# Reading a nanobody interface on a Micromonosporaceae carrier domain

A methionine at the end of an alanine-rich helix sits in the middle of this site, with a proline-rich loop on one side and a helix bearing charged residues on the other. The target is a carrier domain-containing protein from Micromonosporaceae, possibly just one domain of it, and the binder is a nanobody. All structures and binding effects here come from computation, not experiment.

Target sequence: MDNAFDESTGYAIIAAMAPHPLPRIGAETHLRDDLMFDSIRLIELAIALERQFLLPSLDLNESTDLTTAGDVLNLVRQQLKTGGGA

Starting nanobody: QVQLVESGGALVQPGGSLRLSCAASGFTSSGSAMSWYRQAPGKEREWVAAILLGTGVTSYEDSVKGRFTISRDDARNTVYLQMNSLKPEDTAVYYCARTDFRGGETYDYWGQGTQVTVSS

Structure prediction before any mutation:
């Protein structure tokens, strides 16, 4: 069973769901200020990431530390490490 | 040379159905995502749906959930958007986009768009 975190898939999901797509995004791209995610769209992004990485839940709206695409994928990585439940 | 070509846009009646296609060529990666956006006259472009090409995970904008289905035919390197129960507010140019990731960044590719008009 291949359980490795696939960072490239995470970035592709963020880019594919961006309200305002950019020619390039990376770890320093701001979700709200650059990609124009709002609270509703972050809920949809969280759902896509939960389904992709089999996570129980992500809260992308209530954390002050989640401003960039890299921050979101670090959270996903951390959740996978702690075994955040089926 | 990478290209995305949309097709399938038409004039349809409210309540009708339409299937859009997005044929991709020149891409070698299977780990990419593809999405549909739409832009109505006088409005900002909006995200509609996305599919991950590797896993088949799908996501939809709330106003189209239950009515639109994004899908993929790997053999034809084509993504579809099945649109049912169409409403006048679905009238827009629909664009497909593909996102690849390389060199620590994403790269977006866009088609030219296909016009969908829902009118009686």

Numbering runs sequentially along each chain rather than following an antibody scheme. Each mutant is built on and compared with the current lead, the best design so far.

## CDR contacts along the alanine-rich helix

F101L, in CDR3, is predicted to diminish binding. The nanobody's Phe101 rests against target Ser8 and Tyr11, and with leucine the complex cannot be modelled reliably. A flat ring may cover this end of the helix better than a branched side chain.

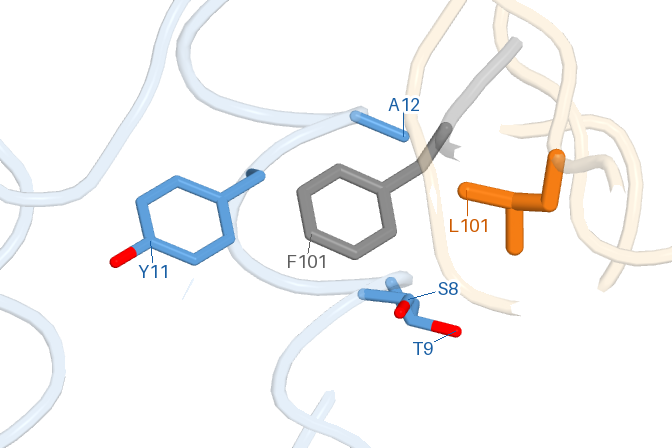
F101L, with the old side chain in gray, the new one in orange, and target Ser8, Thr9, Tyr11 and Ala12 in blue. In every panel, a dashed line is a polar contact in that particular model; a bond that most other predictions lack is treated as absent in the text.

With L52I, in CDR2, computed binding goes up sharply. Leucine touches target Ile13 and Gln52, whereas isoleucine keeps only Ile13, so added contacts are not the explanation. Branching nearer the backbone may simply fit this hydrophobic spot better. This mutant becomes the current lead.

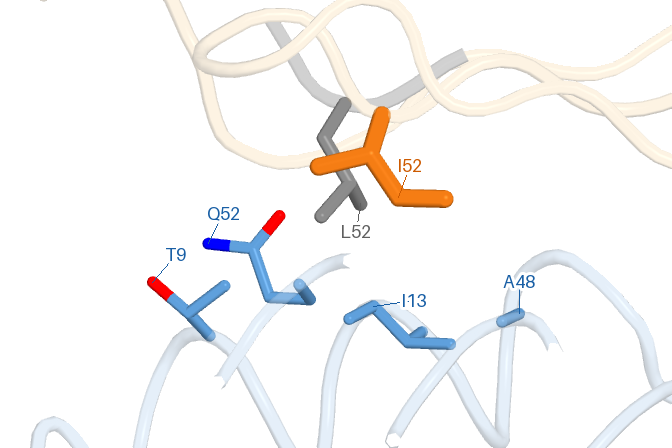
L52I beside target Thr9, Ile13, Ala48 and Gln52.

The I52Q mutant is expected to be a much weaker binder. Isoleucine lies against target Ile13, while glutamine yields no dependable binding geometry. A flexible, polar amide is probably a poor partner for that hydrocarbon side chain.

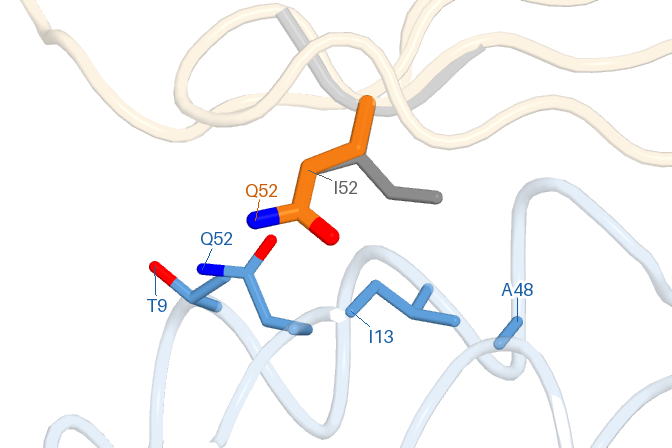
I52Q laid onto the earlier design's pose, near target Thr9, Ile13, Ala48 and Gln52.

A33S, in CDR1, is predicted to be very harmful. The nanobody's Ala33 meets target Ala12, and the serine version has no trustworthy placement. Burying a hydroxyl against a methyl group, with no hydrogen-bond partner, is a plausible cause.

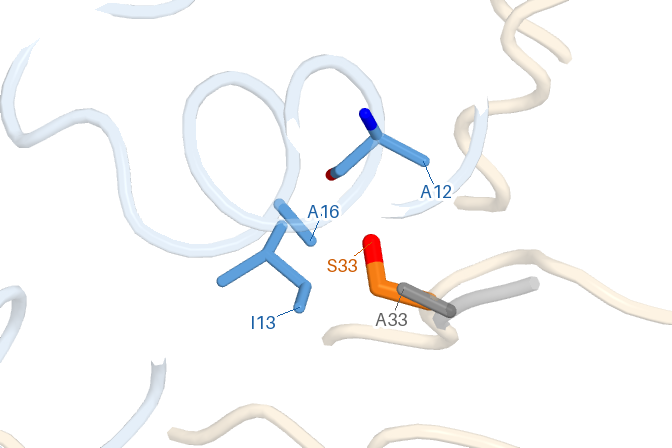
A33S superimposed on the earlier design's pose, with target Ala12, Ile13 and Ala16.

## CDR3 beside the target loop

With T106W, predicted affinity decreases steeply. The nanobody's Thr106 nestles among target Tyr11, Ala15 and Ile25, and hydrogen-bonds to the Ile25 backbone through both its own backbone and its hydroxyl. Tryptophan gives no convincing complex, perhaps because it lacks that hydroxyl and is too large for the niche.

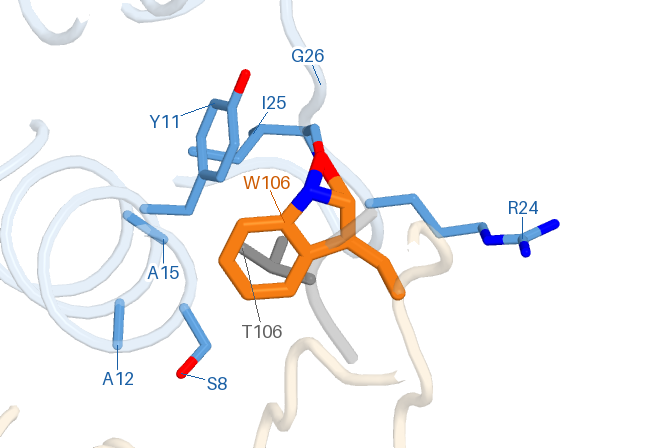
T106W among target Tyr11, Ala15, Arg24 and Ile25.

G104A is predicted to diminish binding greatly. The nanobody's Gly104 only grazes target Ile25, Gly26 and Ala27, yet the alanine mutant cannot be positioned with confidence. Such light contact explains little, though CDR3 may need a backbone turn that glycine makes most easily.

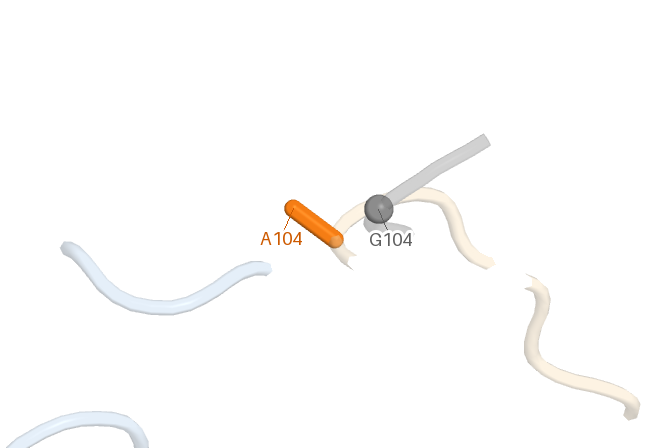
G104A, with no target residue near enough to be drawn.

## Around target Met17 and Tyr11

S59V, in CDR2, is predicted to be harmless, with binding about unchanged. Valine keeps serine's contact with target Met17 and also reaches Ala48. Nanobody Ser35 and Tyr37 gain hydrogen bonds to the target's Ala16 backbone, and the nanobody's Thr58 backbone bonds to target Arg51, while nanobody Ala50 leaves Ala16. The exchange brings no net benefit, so serine stays.

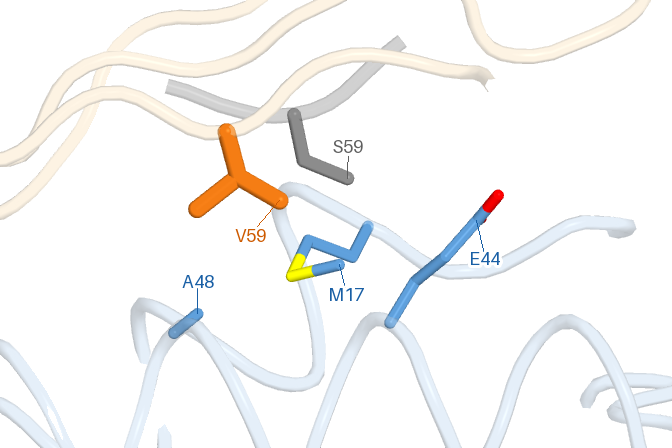
S59V near target Met17, Glu44 and Ala48.

With F101D, computed binding goes down. Aspartate retains target Ser8 but loses Tyr11, and brings a negative charge near target Asp6. Elsewhere, nanobody Thr55 loses its hydrogen bond to target Gln52, nanobody Ser59 leaves target Met17, and nanobody Asp62 moves away from the like-charged target Glu44. Lost ring packing and the new repulsion probably both contribute.

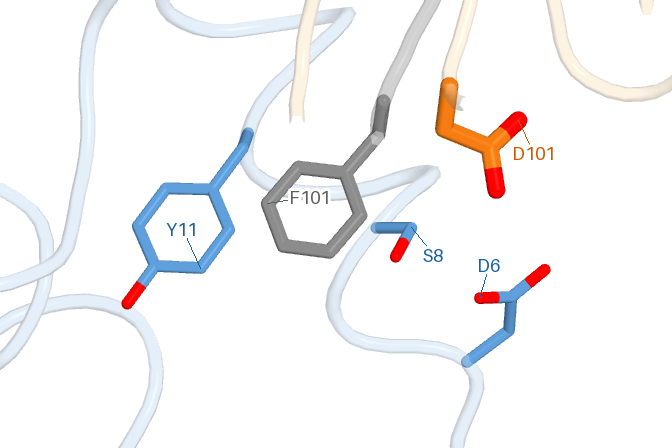
F101D with target Asp6, Ser8 and Tyr11.

S35R, in CDR1, is expected to give a far weaker binder. Serine sits directly against target Ala16, and with arginine no reliable pose emerges. There is probably too little room for a long, charged side chain against this helix face.

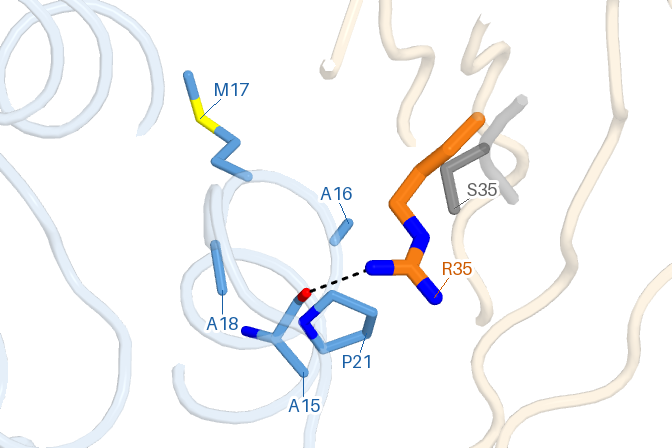
S35R facing target Ala15, Ala16, Met17, Ala18 and Pro21.

Predicted affinity decreases sharply with S59L. Leucine touches target Met17 just as serine does, so the contacts don't account for the drop. Since valine is tolerated, leucine's longer reach may be the problem.

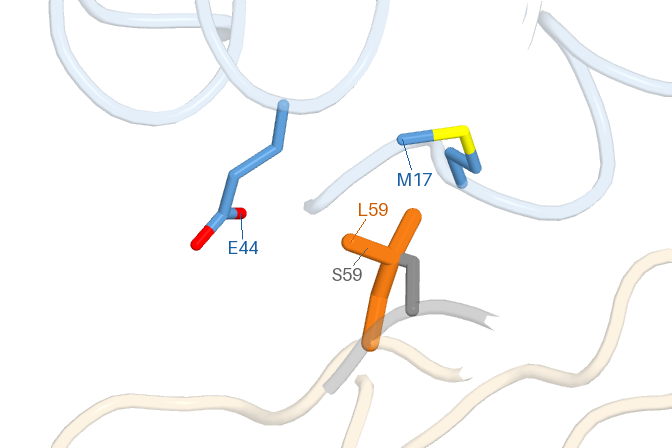
S59L next to target Met17 and Glu44.

F101L, now made in the lead carrying L52I, is predicted to be very harmful. This time leucine can be placed, and it reaches target Ser8 but not Tyr11. That supports the idea that the phenylalanine ring earns its place by meeting the tyrosine.

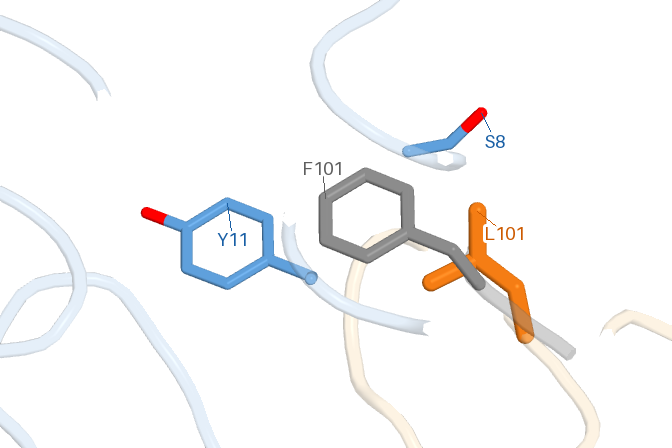
F101L alongside target Ser8 and Tyr11.

F101N is predicted to diminish binding. Asparagine likewise keeps target Ser8 and gives up Tyr11. Losing that aromatic contact is common to all the replacements here, although it doesn't explain why leucine fares worse than the polar ones on the same lead.

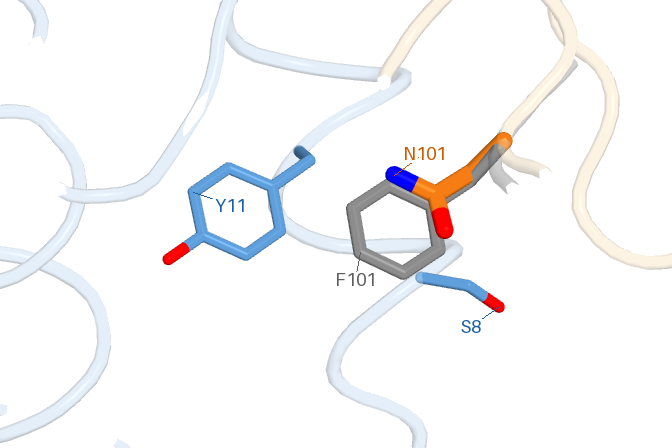
F101N alongside target Ser8 and Tyr11.

## The alanine patch and its flanks

T99V, in CDR3, is predicted to boost binding. Threonine contacts target Ala12 and Ala15, and valine adds Ala16, while nanobody Asp108 comes to rest on target Pro23. Trading a hydroxyl for a methyl preserves the shape and likely suits this nonpolar patch. The substitution joins L52I in the current lead.

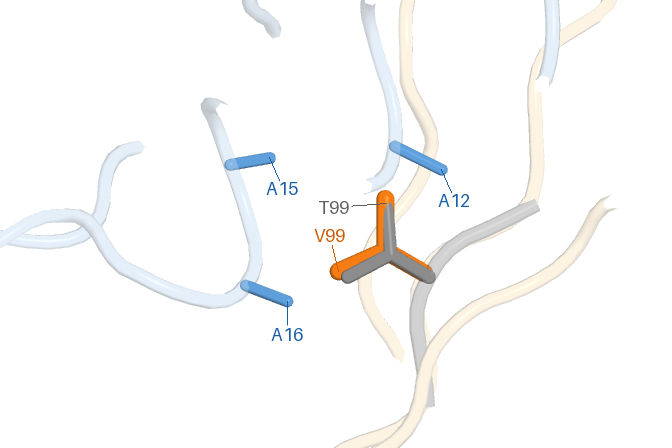
T99V over target Ala12, Ala15 and Ala16.

With T106I, computed binding goes down a long way. Isoleucine still touches target Tyr11 and Ile25, but loses Ala15 and the hydrogen bonds to the Ile25 backbone. Compare nanobody position 99, where threonine makes no hydrogen bond to the target: it pays to check what a hydroxyl does before making a position hydrophobic.

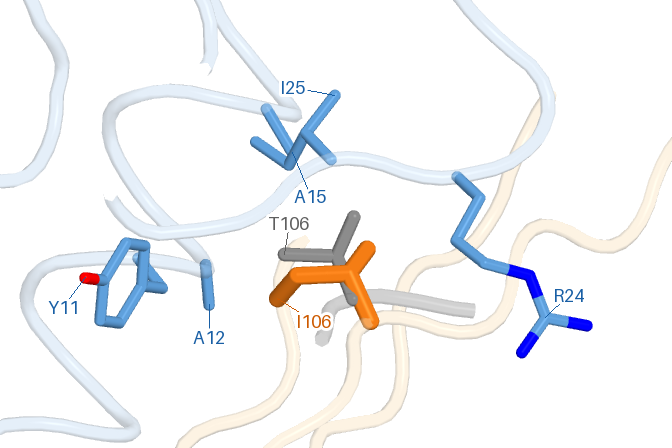
T106I among target Tyr11, Ala12, Ala15, Arg24 and Ile25.

The S59W mutant is expected to be a much weaker binder. Tryptophan adds target Ala48 to the existing Met17 contact, but nanobody Thr55 and Asp108 lose their packing against target Gln52 and Pro23, respectively. Its bulk may push the partners apart, which would fit the leucine result too.

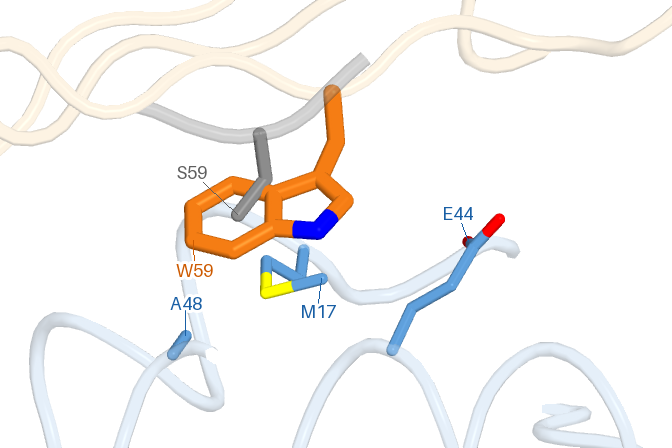
S59W near target Met17, Glu44 and Ala48.

T106K is predicted to be severely harmful. Lysine abandons target Tyr11, Ala15 and the Ile25 hydrogen bonds, instead bonding to the target's Leu22 backbone and lying along Arg24 and Ile25. The whole nanobody shifts, so that its Ser32, Trp47 and Ile52 pick up target Thr9, Pro19 and Met17, respectively. Meanwhile its Ala33 and Ser35 come off target Ala12 and Ala16, and its Thr55 stops hydrogen-bonding to target Gln52. The new contacts apparently cannot replace threonine's anchoring.

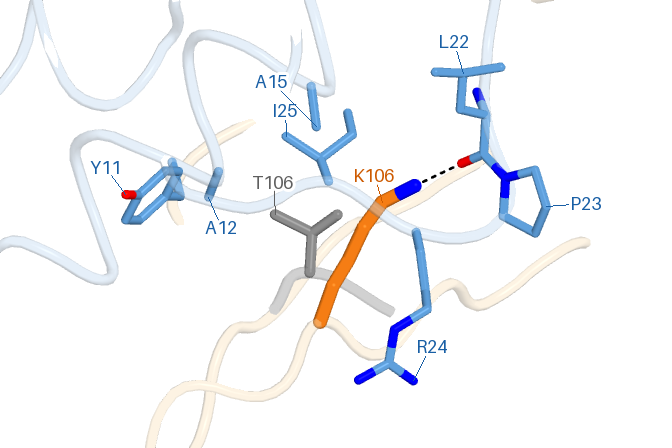
T106K with target Tyr11, Ala15, Leu22, Arg24 and Ile25.

## The rims at target Pro23 and Arg51

D108N, in CDR3, leaves predicted affinity about where it is. Aspartate leans on target Pro23, whereas asparagine hydrogen-bonds to the target's Leu22 backbone and pairs backbone to backbone with Pro23. Nanobody Glu105 also gains contact with target Ile25. The new bonds may only repay the cost of displacing water, and the substitution is not carried forward.

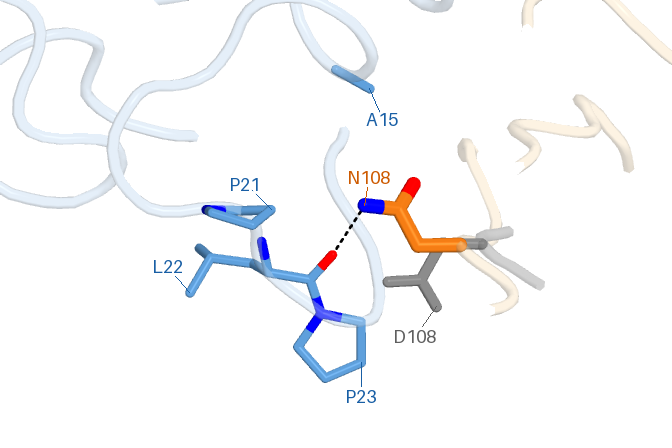
D108N beside target Ala15, Pro21, Leu22 and Pro23.

V57H, in CDR2, is predicted to be helpful. Valine simply touches target Arg51, while histidine keeps that contact, hydrogen-bonds to it and reaches target Ala48. Nanobody Ser32 now meets and hydrogen-bonds to target Thr9, and nanobody Ser59 trades target Met17 for a hydrogen bond to Glu44. In exchange, nanobody Ala33 leaves target Ala12, and nanobody Thr55 loses its hydrogen bond to target Gln52. A ring that can both pack and accept a hydrogen bond plausibly suits arginine, though the surrounding adjustments may contribute. This mutant becomes the current lead.

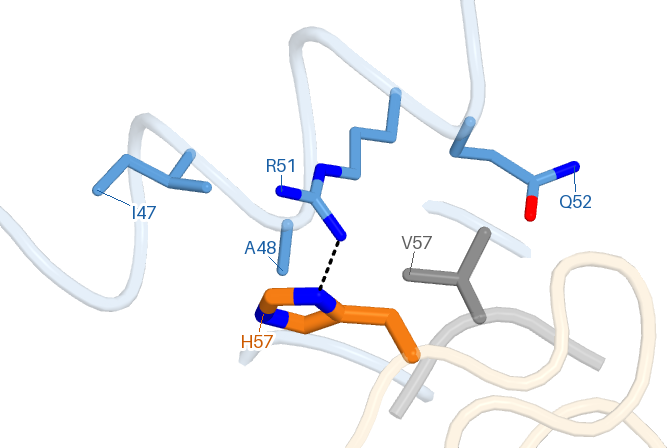
V57H against target Ile47, Ala48, Arg51 and Gln52.

## The whole interface

The best design is L52I+V57H+T99V. It is predicted to bind far more strongly than the starting nanobody, and its interface is modelled with confidence.

Final sequence: QVQLVESGGALVQPGGSLRLSCAASGFTSSGSAMSWYRQAPGKEREWVAAIILGTGHTSYEDSVKGRFTISRDDARNTVYLQMNSLKPEDTAVYYCARVDFRGGETYDYWGQGTQVTVSS

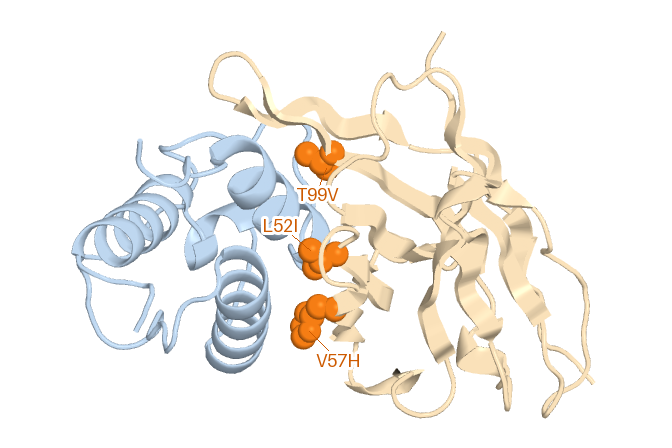
The final complex, with the target in pale blue, the nanobody in pale orange, and side chains that differ from the start as orange spheres.

Along the alanine-rich helix, the predictions favor compact, beta-branched hydrophobic residues: nanobody Ile52 on target Ile13, and nanobody Val99 on target Ala15. They also favor phenylalanine at binder position 101 to cover target Tyr11, threonine at 106 to hydrogen-bond with the target's Ile25 backbone, and histidine at 57 to engage target Arg51.

The framework supplies further contacts that no substitution tests. Its Tyr37 and Trp47 hydrogen-bond to the target backbone at Ala18 and Ala16, its Trp47 also covers target Met17, its Tyr37 and Trp110 meet target Pro21, and its Lys65 forms a salt bridge with target Glu44.

On the nanobody, the predictions argue against polar replacements at 33 and 52, long or bulky side chains at 35 and 59, and giving up Phe101, Gly104 or Thr106. Close fit appears to matter more to this target than extra bulk or additional hydrogen bonds alone.